# Fitting a nanobody to a PqqD family protein

The target, a PqqD family protein from Nocardioides, or possibly one domain of it: MTDSGSSAAGVEPDDRAGAGGPADAGTAVWRRATSTAYVESADESDQRVVVLDLDHLELPPYVFEGSAAQIWGCIDGDRTVAEIVHDLAEAFEVPDDVVGPDVREFVDRLRDLGLIVADDVS

The starting binder, a 122-residue nanobody: QVQLQESGGGLVQAGGSLRLSCAAAGRTSSLAKYGWFRQAPGKEREFVGTMYTFLDKAYYADSVKGRFIISRDNAKNTVYLQMNSLKPEDTAVYYCAAAPAYPIDEEPEFYWGQGTQVTVSS

This is the structural model for those sequences.
């Protein structure tokens, strides 16, 4: 019965764009997982972060350079993704929309690899 | 490109010791990880231990922890595996492996040595 879904199966949905994911990126605060070790390379003009997952010692470590290293540096247990986006956008003197997609994509990949965790995740 | 060559394998009685060497040549300054793996007949290759150049630390599989020690001589680009208190179940071909750190979006590629046989007689 298609119209039984007329209990408004439709759908003025929560298409508040950009709000996605289980942890709601706008409210979750991210920190580095305790199973993660990292070292920042203090090369003169070019910062690198080498990161390893201590739960998967058979795998090579990751290297983060450029914006990836800067995003990693912002994941400190005190900032939401939106706050990281804003802080980086200010540092680069561009609008938040310019950096936002890349930041969200990178954070999602770090989460999927288990290198970061959200504090508000039950 | 990196080339790895293991040496030091042989026959030893249970309770004995051997030291394996892995000489690295080529673009070794980019390497972030050296590893030792082993493969016994009829079994899958298994992780033995690893050393990360950016942390100057070594980590071990539970089965060898406390008996095996990884060390590195940076001047010679050589990694060692000191194997003490050897048991018959340590019998395997031992492989040296190395890798750089890699970006999160790239597929990692290990460099492998040819392997050296270790046989522990009871």
């Amino acid at each position: 019965m298609t119209d039984s879904g007329s209990s408004a199966a439709g759908v003025e949905p929560d298409d508040r764009a950009g709000a996605g994911g289980p942890a709601d990126a706008g409210t979750a605060v991210w920190r580095r997982a305790t199973s993660t070790a990292y070292v920042e390379s203090a090369d003169e003009s070019d910062q690198r972060v080498v990161v390893l997952d201590l739960d998967h010692l058979e795998l090579p470590p990751y290297v983060f350079e450029g914006s990836a290293a800067q995003i990693w540096g912002c994941i400190d247990g005190d900032r939401t993704v939106a706050e990281i986006v804003h802080d980086l956008a200010e540092a680069f003197e561009v609008p938040d929309d310019v950096v936002g997609p890349d930041v969200r994509e990178f954070v999602d990949r770090l989460r999927d690899l288990g290198l970061i965790v959200a504090d508000d995740v039950s | 490109q990196v080339q790895l060559q293991e040496s030091g394998g042989g026959l030893v009685q249970a309770g004995g010791s051997l030291r394996l060497s892995c000489a690295a040549a080529g673009r070794t300054s980019s390497l972030a990880k050296y590893g030792w793996f082993r493969q016994a007949p009829g079994k899958e290759r298994e992780f033995v231990g690893t050393m990360y150049t950016f942390l100057d630390k070594a980590y071990y599989a539970d089965s060898v922890k406390g008996r095996f020690i990884i060390s590195r001589d940076n001047a010679k680009n050589t990694v060692y595996l000191q194997m003490n208190s050897l048991k018959p179940e340590d019998t395997a071909v031992y492989y040296c492996a190395a890798a750089p750190a890699y970006p999160i979006d790239e597929e990692p590629e290990f460099y492998w040595g040819q392997g050296t046989q270790v046989t522990v007689s009871s």

The target site comprised a loop (L54 and H56 through P61), strand residues (V39, V50, L52 and Y62 through F64) and helical residues (F106, R109, L110 and L113). Numbering is sequential along each chain rather than by an antibody scheme, and all mutations are in the binder. Every structure and outcome here was predicted computationally, and none was tested experimentally.

## 1. K33R and A101R

In CDR1, K33 hydrogen-bonded to the backbone of target L57 and L59 and lay against L59 and P61. In CDR3, A101 touched target P61 and V63. The double mutation was expected to reduce affinity greatly. No reliable pose emerged, perhaps because arginine crowded the space that alanine had occupied.

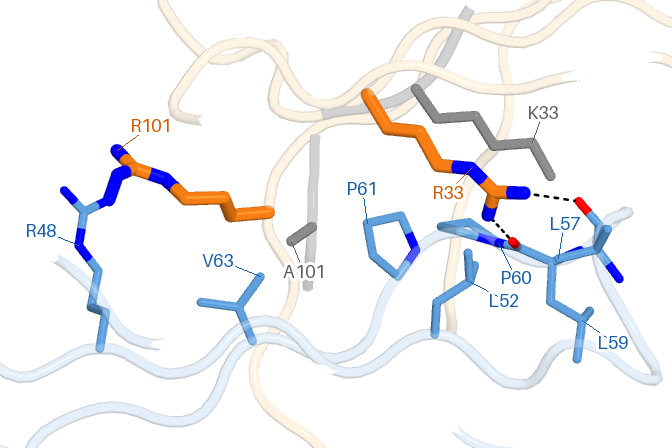
K33R and A101R near target L57, L59, P61 and V63, with old side chains gray, new ones orange and target residues blue. Only one of the repeated predictions is pictured each time, with dashes for its possible hydrogen bonds; the discussion ignores those that don't recur across predictions.

## 2. Y102V and D105R

CDR3's Y102 rested on target P60 and formed backbone-to-backbone hydrogen bonds with P61 and V63, while D105 grazed target R109. The variant ranked worse. Valine kept the backbone bonds but lost P60, and R105 found no stable contact. Reduced packing or repulsion from target R109 could have been responsible.

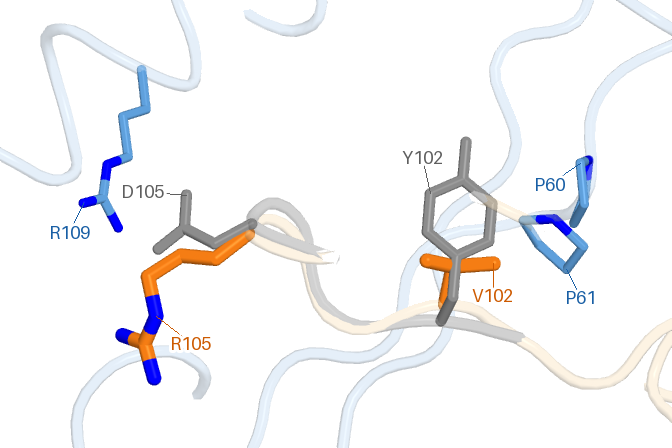
Y102V and D105R with target P60, P61 and R109.

## 3. L55P, Y102F and F110V

CDR2's L55 only brushed target V39 and L52, whereas Y102 and CDR3's F110 both met target P60, with F110 also covering L59. The calculation strongly disfavored the combination. Its placement was uncertain, although proline could have distorted CDR2 and valine offered less surface than phenylalanine.

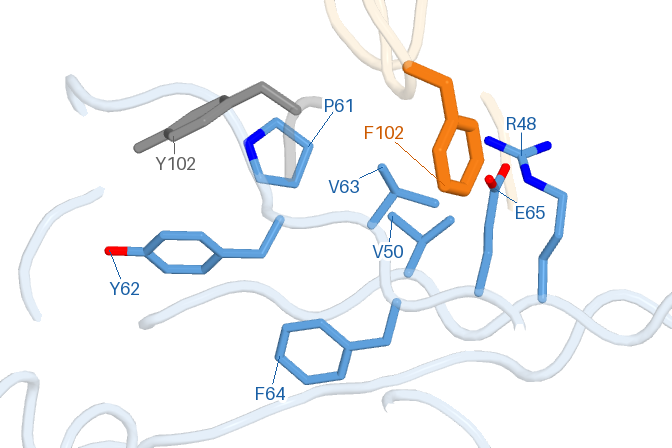
Y102F with target P61, Y62 and V63.

## 4. P100G and Y102N

P100 in CDR3 lightly touched target P60 and P61, near Y102's contact with P60. The modelled interface deteriorated. Asparagine preserved the backbone bonds but not the P60 packing, and binder I104 lost target R109. Glycine stayed peripheral but may have loosened the loop.

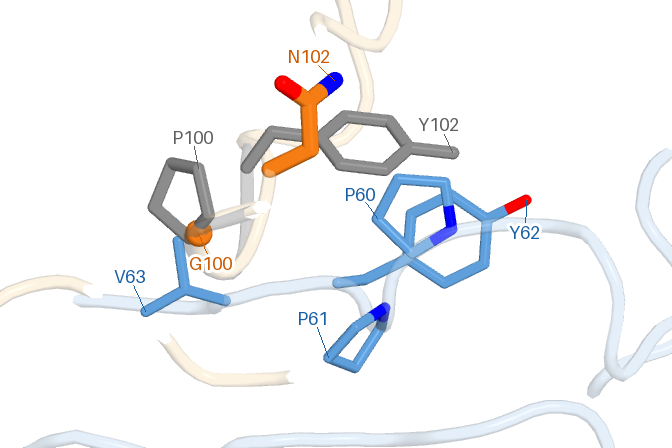
P100G and Y102N beside target P60 through V63.

## 5. A32F, Y102D and F110P

A32 in CDR1 sat against target P61, and the rings of Y102 and F110 flanked target P60. This variant ranked far worse. It could not be placed with confidence; removing both rings while adding bulk at 32 plausibly spoiled the fit around the two prolines.

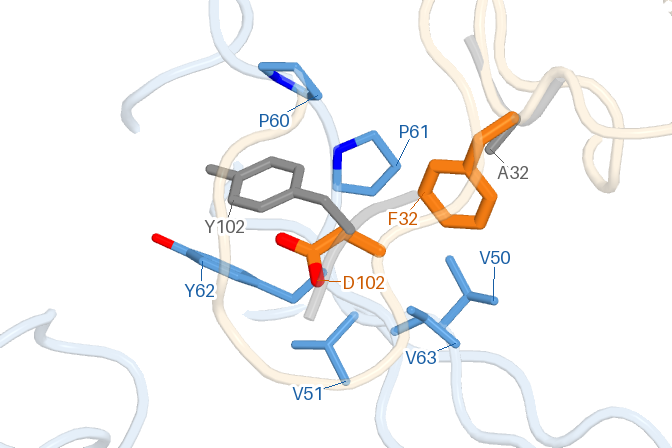
A32F and Y102D near target P60 through V63.

## 6. Y52F and P108E

CDR2's Y52 contacted target L52, L57 and P61, and CDR3's P108 lay on target P60. A large loss of affinity was predicted. With no dependable pose, the cause remained open, though glutamate seemed a poor partner for a nonpolar proline ring.

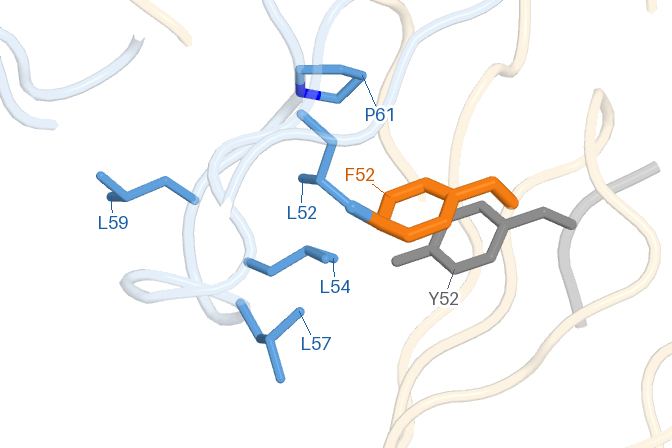
Y52F among target L52, L54, L57, L59 and P61.

## 7. Y52W, L55I and Y102G

Binder Y52 and L55 both faced target L52, the latter only marginally, and Y102 met target P60. The calculation disfavored these mutations and left the pose unresolved. Tryptophan may have been too bulky, or glycine too flexible for the backbone pairing.

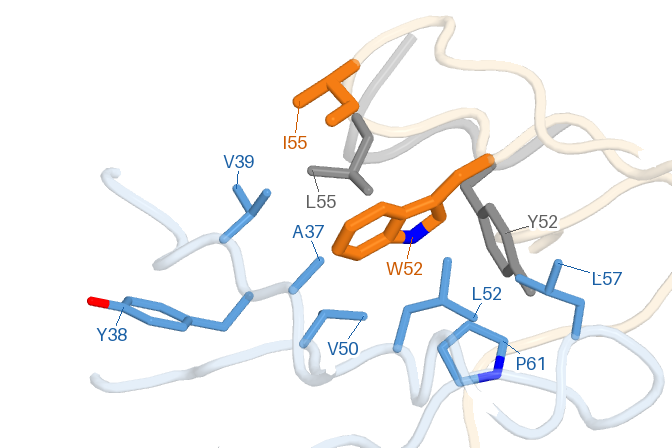
Y52W and L55I near target V39, L52, L57 and P61.

## 8. F54Y, Y102R and F110V

CDR2's F54 nestled against target V39, V50, L52 and P61, while Y102 and F110 shared target P60. The result ranked worse, with no trustworthy pose. All variants so far that replaced F110 had lost their pose, suggesting that its ring mattered, though it was never changed alone.

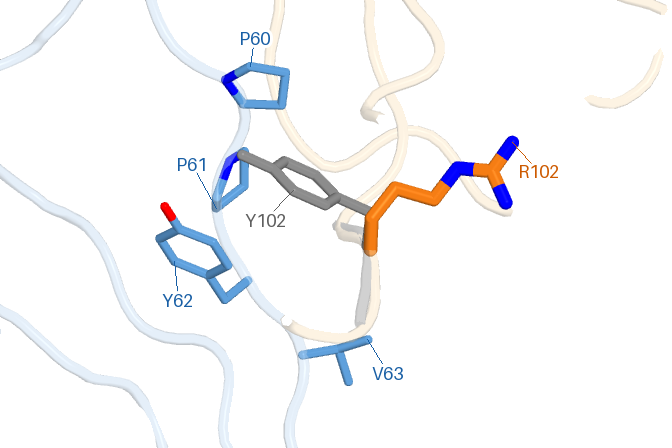
Y102R alongside target P60 through V63.

## 9. K33I, Y52D and P108L

K33 bonded to the target loop's backbone, Y52 contacted target L52, L57 and P61, and P108 touched target P60. The modelled interface deteriorated sharply. The binder had no convincing placement, possibly because aspartate put a charge among hydrophobic side chains.

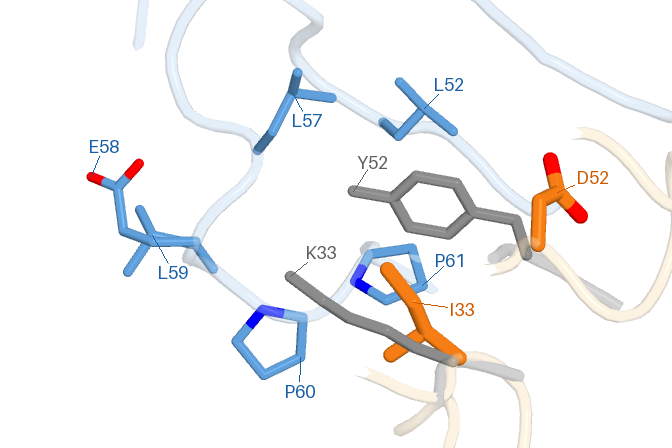
K33I and Y52D with target L52 and L57 through P61.

## 10. Y52D, A99V and A101S

Besides Y52, this variant changed two CDR3 alanines: A99 against target P60, and A101 against target P61 and V63. It was strongly disfavored, and its pose was again uncertain. The recurring aspartate was a suspect, but so was added bulk or polarity at the alanine sites.

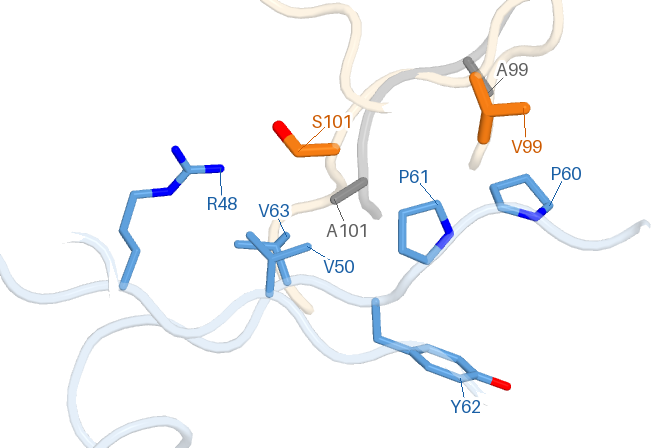
A99V and A101S near target P60, P61 and V63.

## 11. L55Y and Y102R

L55 hardly reached target V39 and L52, and Y102 combined P60 packing with backbone bonds to target P61 and V63. The pair was expected to enhance affinity and became the running best.

Y55 now packed against target V39 and L52. R102 kept the backbone bonds and traded P60 for packing and a hydrogen bond with target Y62. Binder K33 gained target P60, while binder P103 lost its packing on V63. The longer reach of either new side chain could have helped. R102's presence here also suggested that variant 8 had suffered from its other mutations.

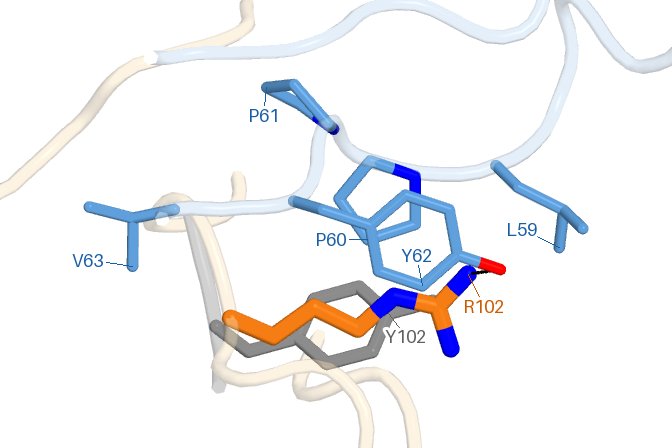
Y102R with target L59 through V63.

## 12. Y55I, R102I and I104L

In the new running best, Y55 covered target V39 and L52, and R102 engaged target Y62. CDR3's I104 sat among target Y62, F64, F106, R109, L110 and L113. The variant ranked far below it.

I55 made only glancing contact, I102 kept just the backbone bonds, and L104 lost target R109 and L110. Binder P103 regained target V63, but thinner packing overall probably outweighed that.

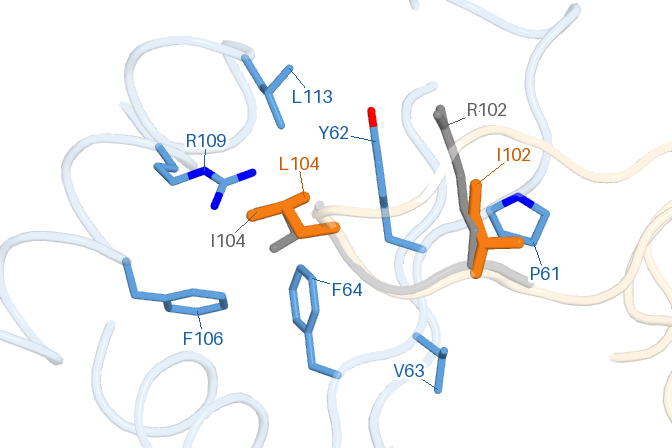
R102I and I104L with target Y62, F64, F106, R109 and L113.

## 13. P103D and I104M

P103 skimmed target Y62 and V63, and I104 occupied the largely hydrophobic patch between strand and helix. The ranking was essentially unchanged, so variant 11 remained the running best.

D103 stayed marginal, and M104 retained all of isoleucine's partners except target L110. Binder R102 gained packing and a hydrogen bond to the backbone at target P60. Flexible, nonpolar methionine apparently fitted the patch adequately.

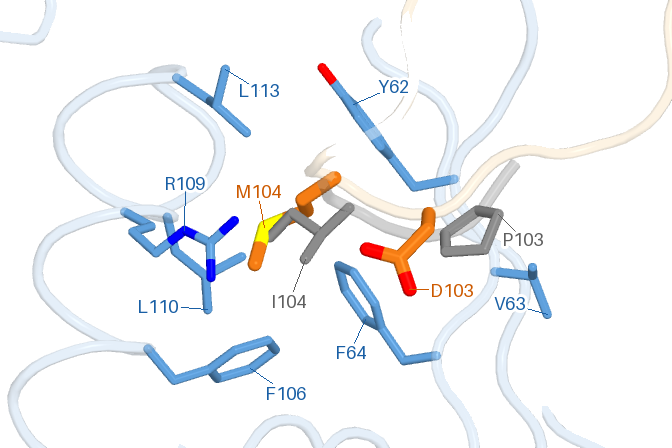
P103D and I104M with target Y62, F64, F106, R109, L110 and L113.

## 14. K33F, Y55I and R102Y

K33 bonded to the backbone of target L57 and L59 and touched L59 through P61. Y55 lay on target V39 and L52, and R102 on target Y62. The modelled interface improved, making this the running best.

F33 gave up lysine's hydrogen bonds and packed against target E58, L59 and P60. Binder Y52 now supplied bonds to the same two backbone sites and also reached P60. The restored Y102 contacted target P60, P61 and Y62 and kept its backbone pairing. I55 barely engaged, binder I104 lost target L110, and binder F110 lost target L59. Closer aromatic packing around the target loop may have outweighed those losses.

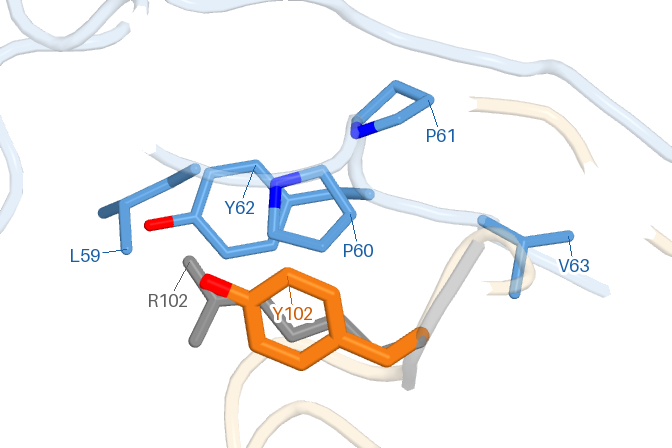
R102Y beside target L59 through V63.

## 15. Y52L and F54Y

Y52 both packed against and hydrogen-bonded to the target loop, while F54 touched target V39, V50, L52 and P61. The calculation had no clear preference, and the running best stayed.

Binder L52 retained only target L52, and Y54 only target V39 and V50. The contacts did not explain why so many losses cost so little.

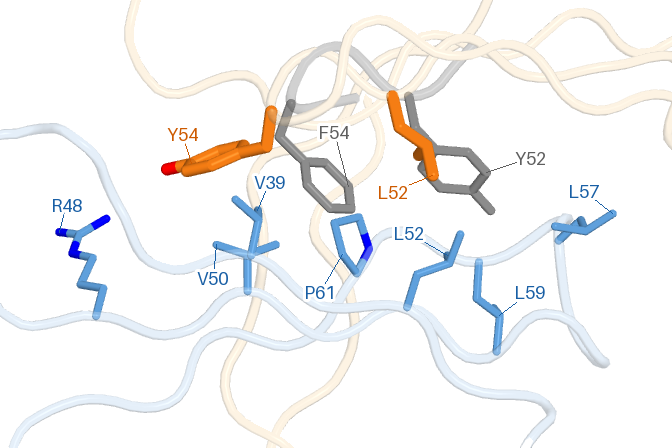
Y52L and F54Y with target V39, V50, L52, L57, L59 and P61.

## The final design and the target's preferences

Variant 14 was best overall, ranking far above the start with a confidently predicted interface. Its net mutations were K33F and L55I: QVQLQESGGGLVQAGGSLRLSCAAAGRTSSLAFYGWFRQAPGKEREFVGTMYTFIDKAYYADSVKGRFIISRDNAKNTVYLQMNSLKPEDTAVYYCAAAPAYPIDEEPEFYWGQGTQVTVSS

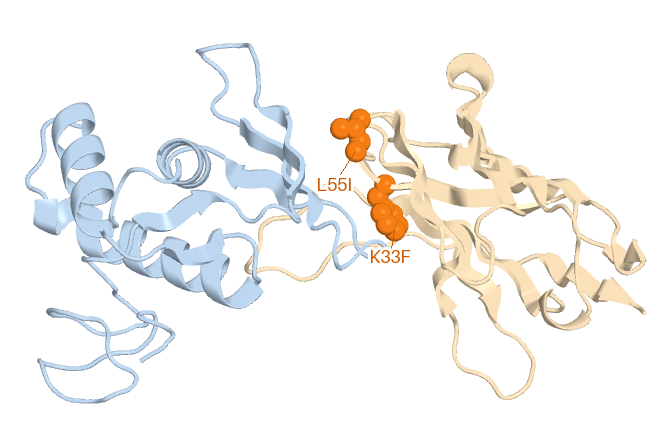
The final complex, with the target pale blue, the binder pale orange and side chains differing from the start as orange spheres.

The predictions favored surrounding target P60 and P61 with nonpolar groups: rings at binder 33 and 110, alanines at 32, 99 and 101, and proline at 108. Binder 102 paired its backbone with target P61 and V63 and did best as tyrosine or arginine, both long enough to reach target Y62. Binder 104 suited isoleucine or methionine against target Y62, F64, F106 and L113, and neighbouring D105 formed a salt bridge with target R109 in the final model.

Hydrophobic or aromatic residues at binder 52 and 54 covered the target's strand surface, though Y52's hydrogen bonds appeared dispensable. Binder framework residues F37 and F47, with CDR2's T50 and Y59, completed the contact along the target loop.

The calculations argued against aspartate at binder 52, short side chains at 102, replacing F110 or P108, and enlarging the three alanines. Every variant combined mutations, so each of these preferences remains an inference.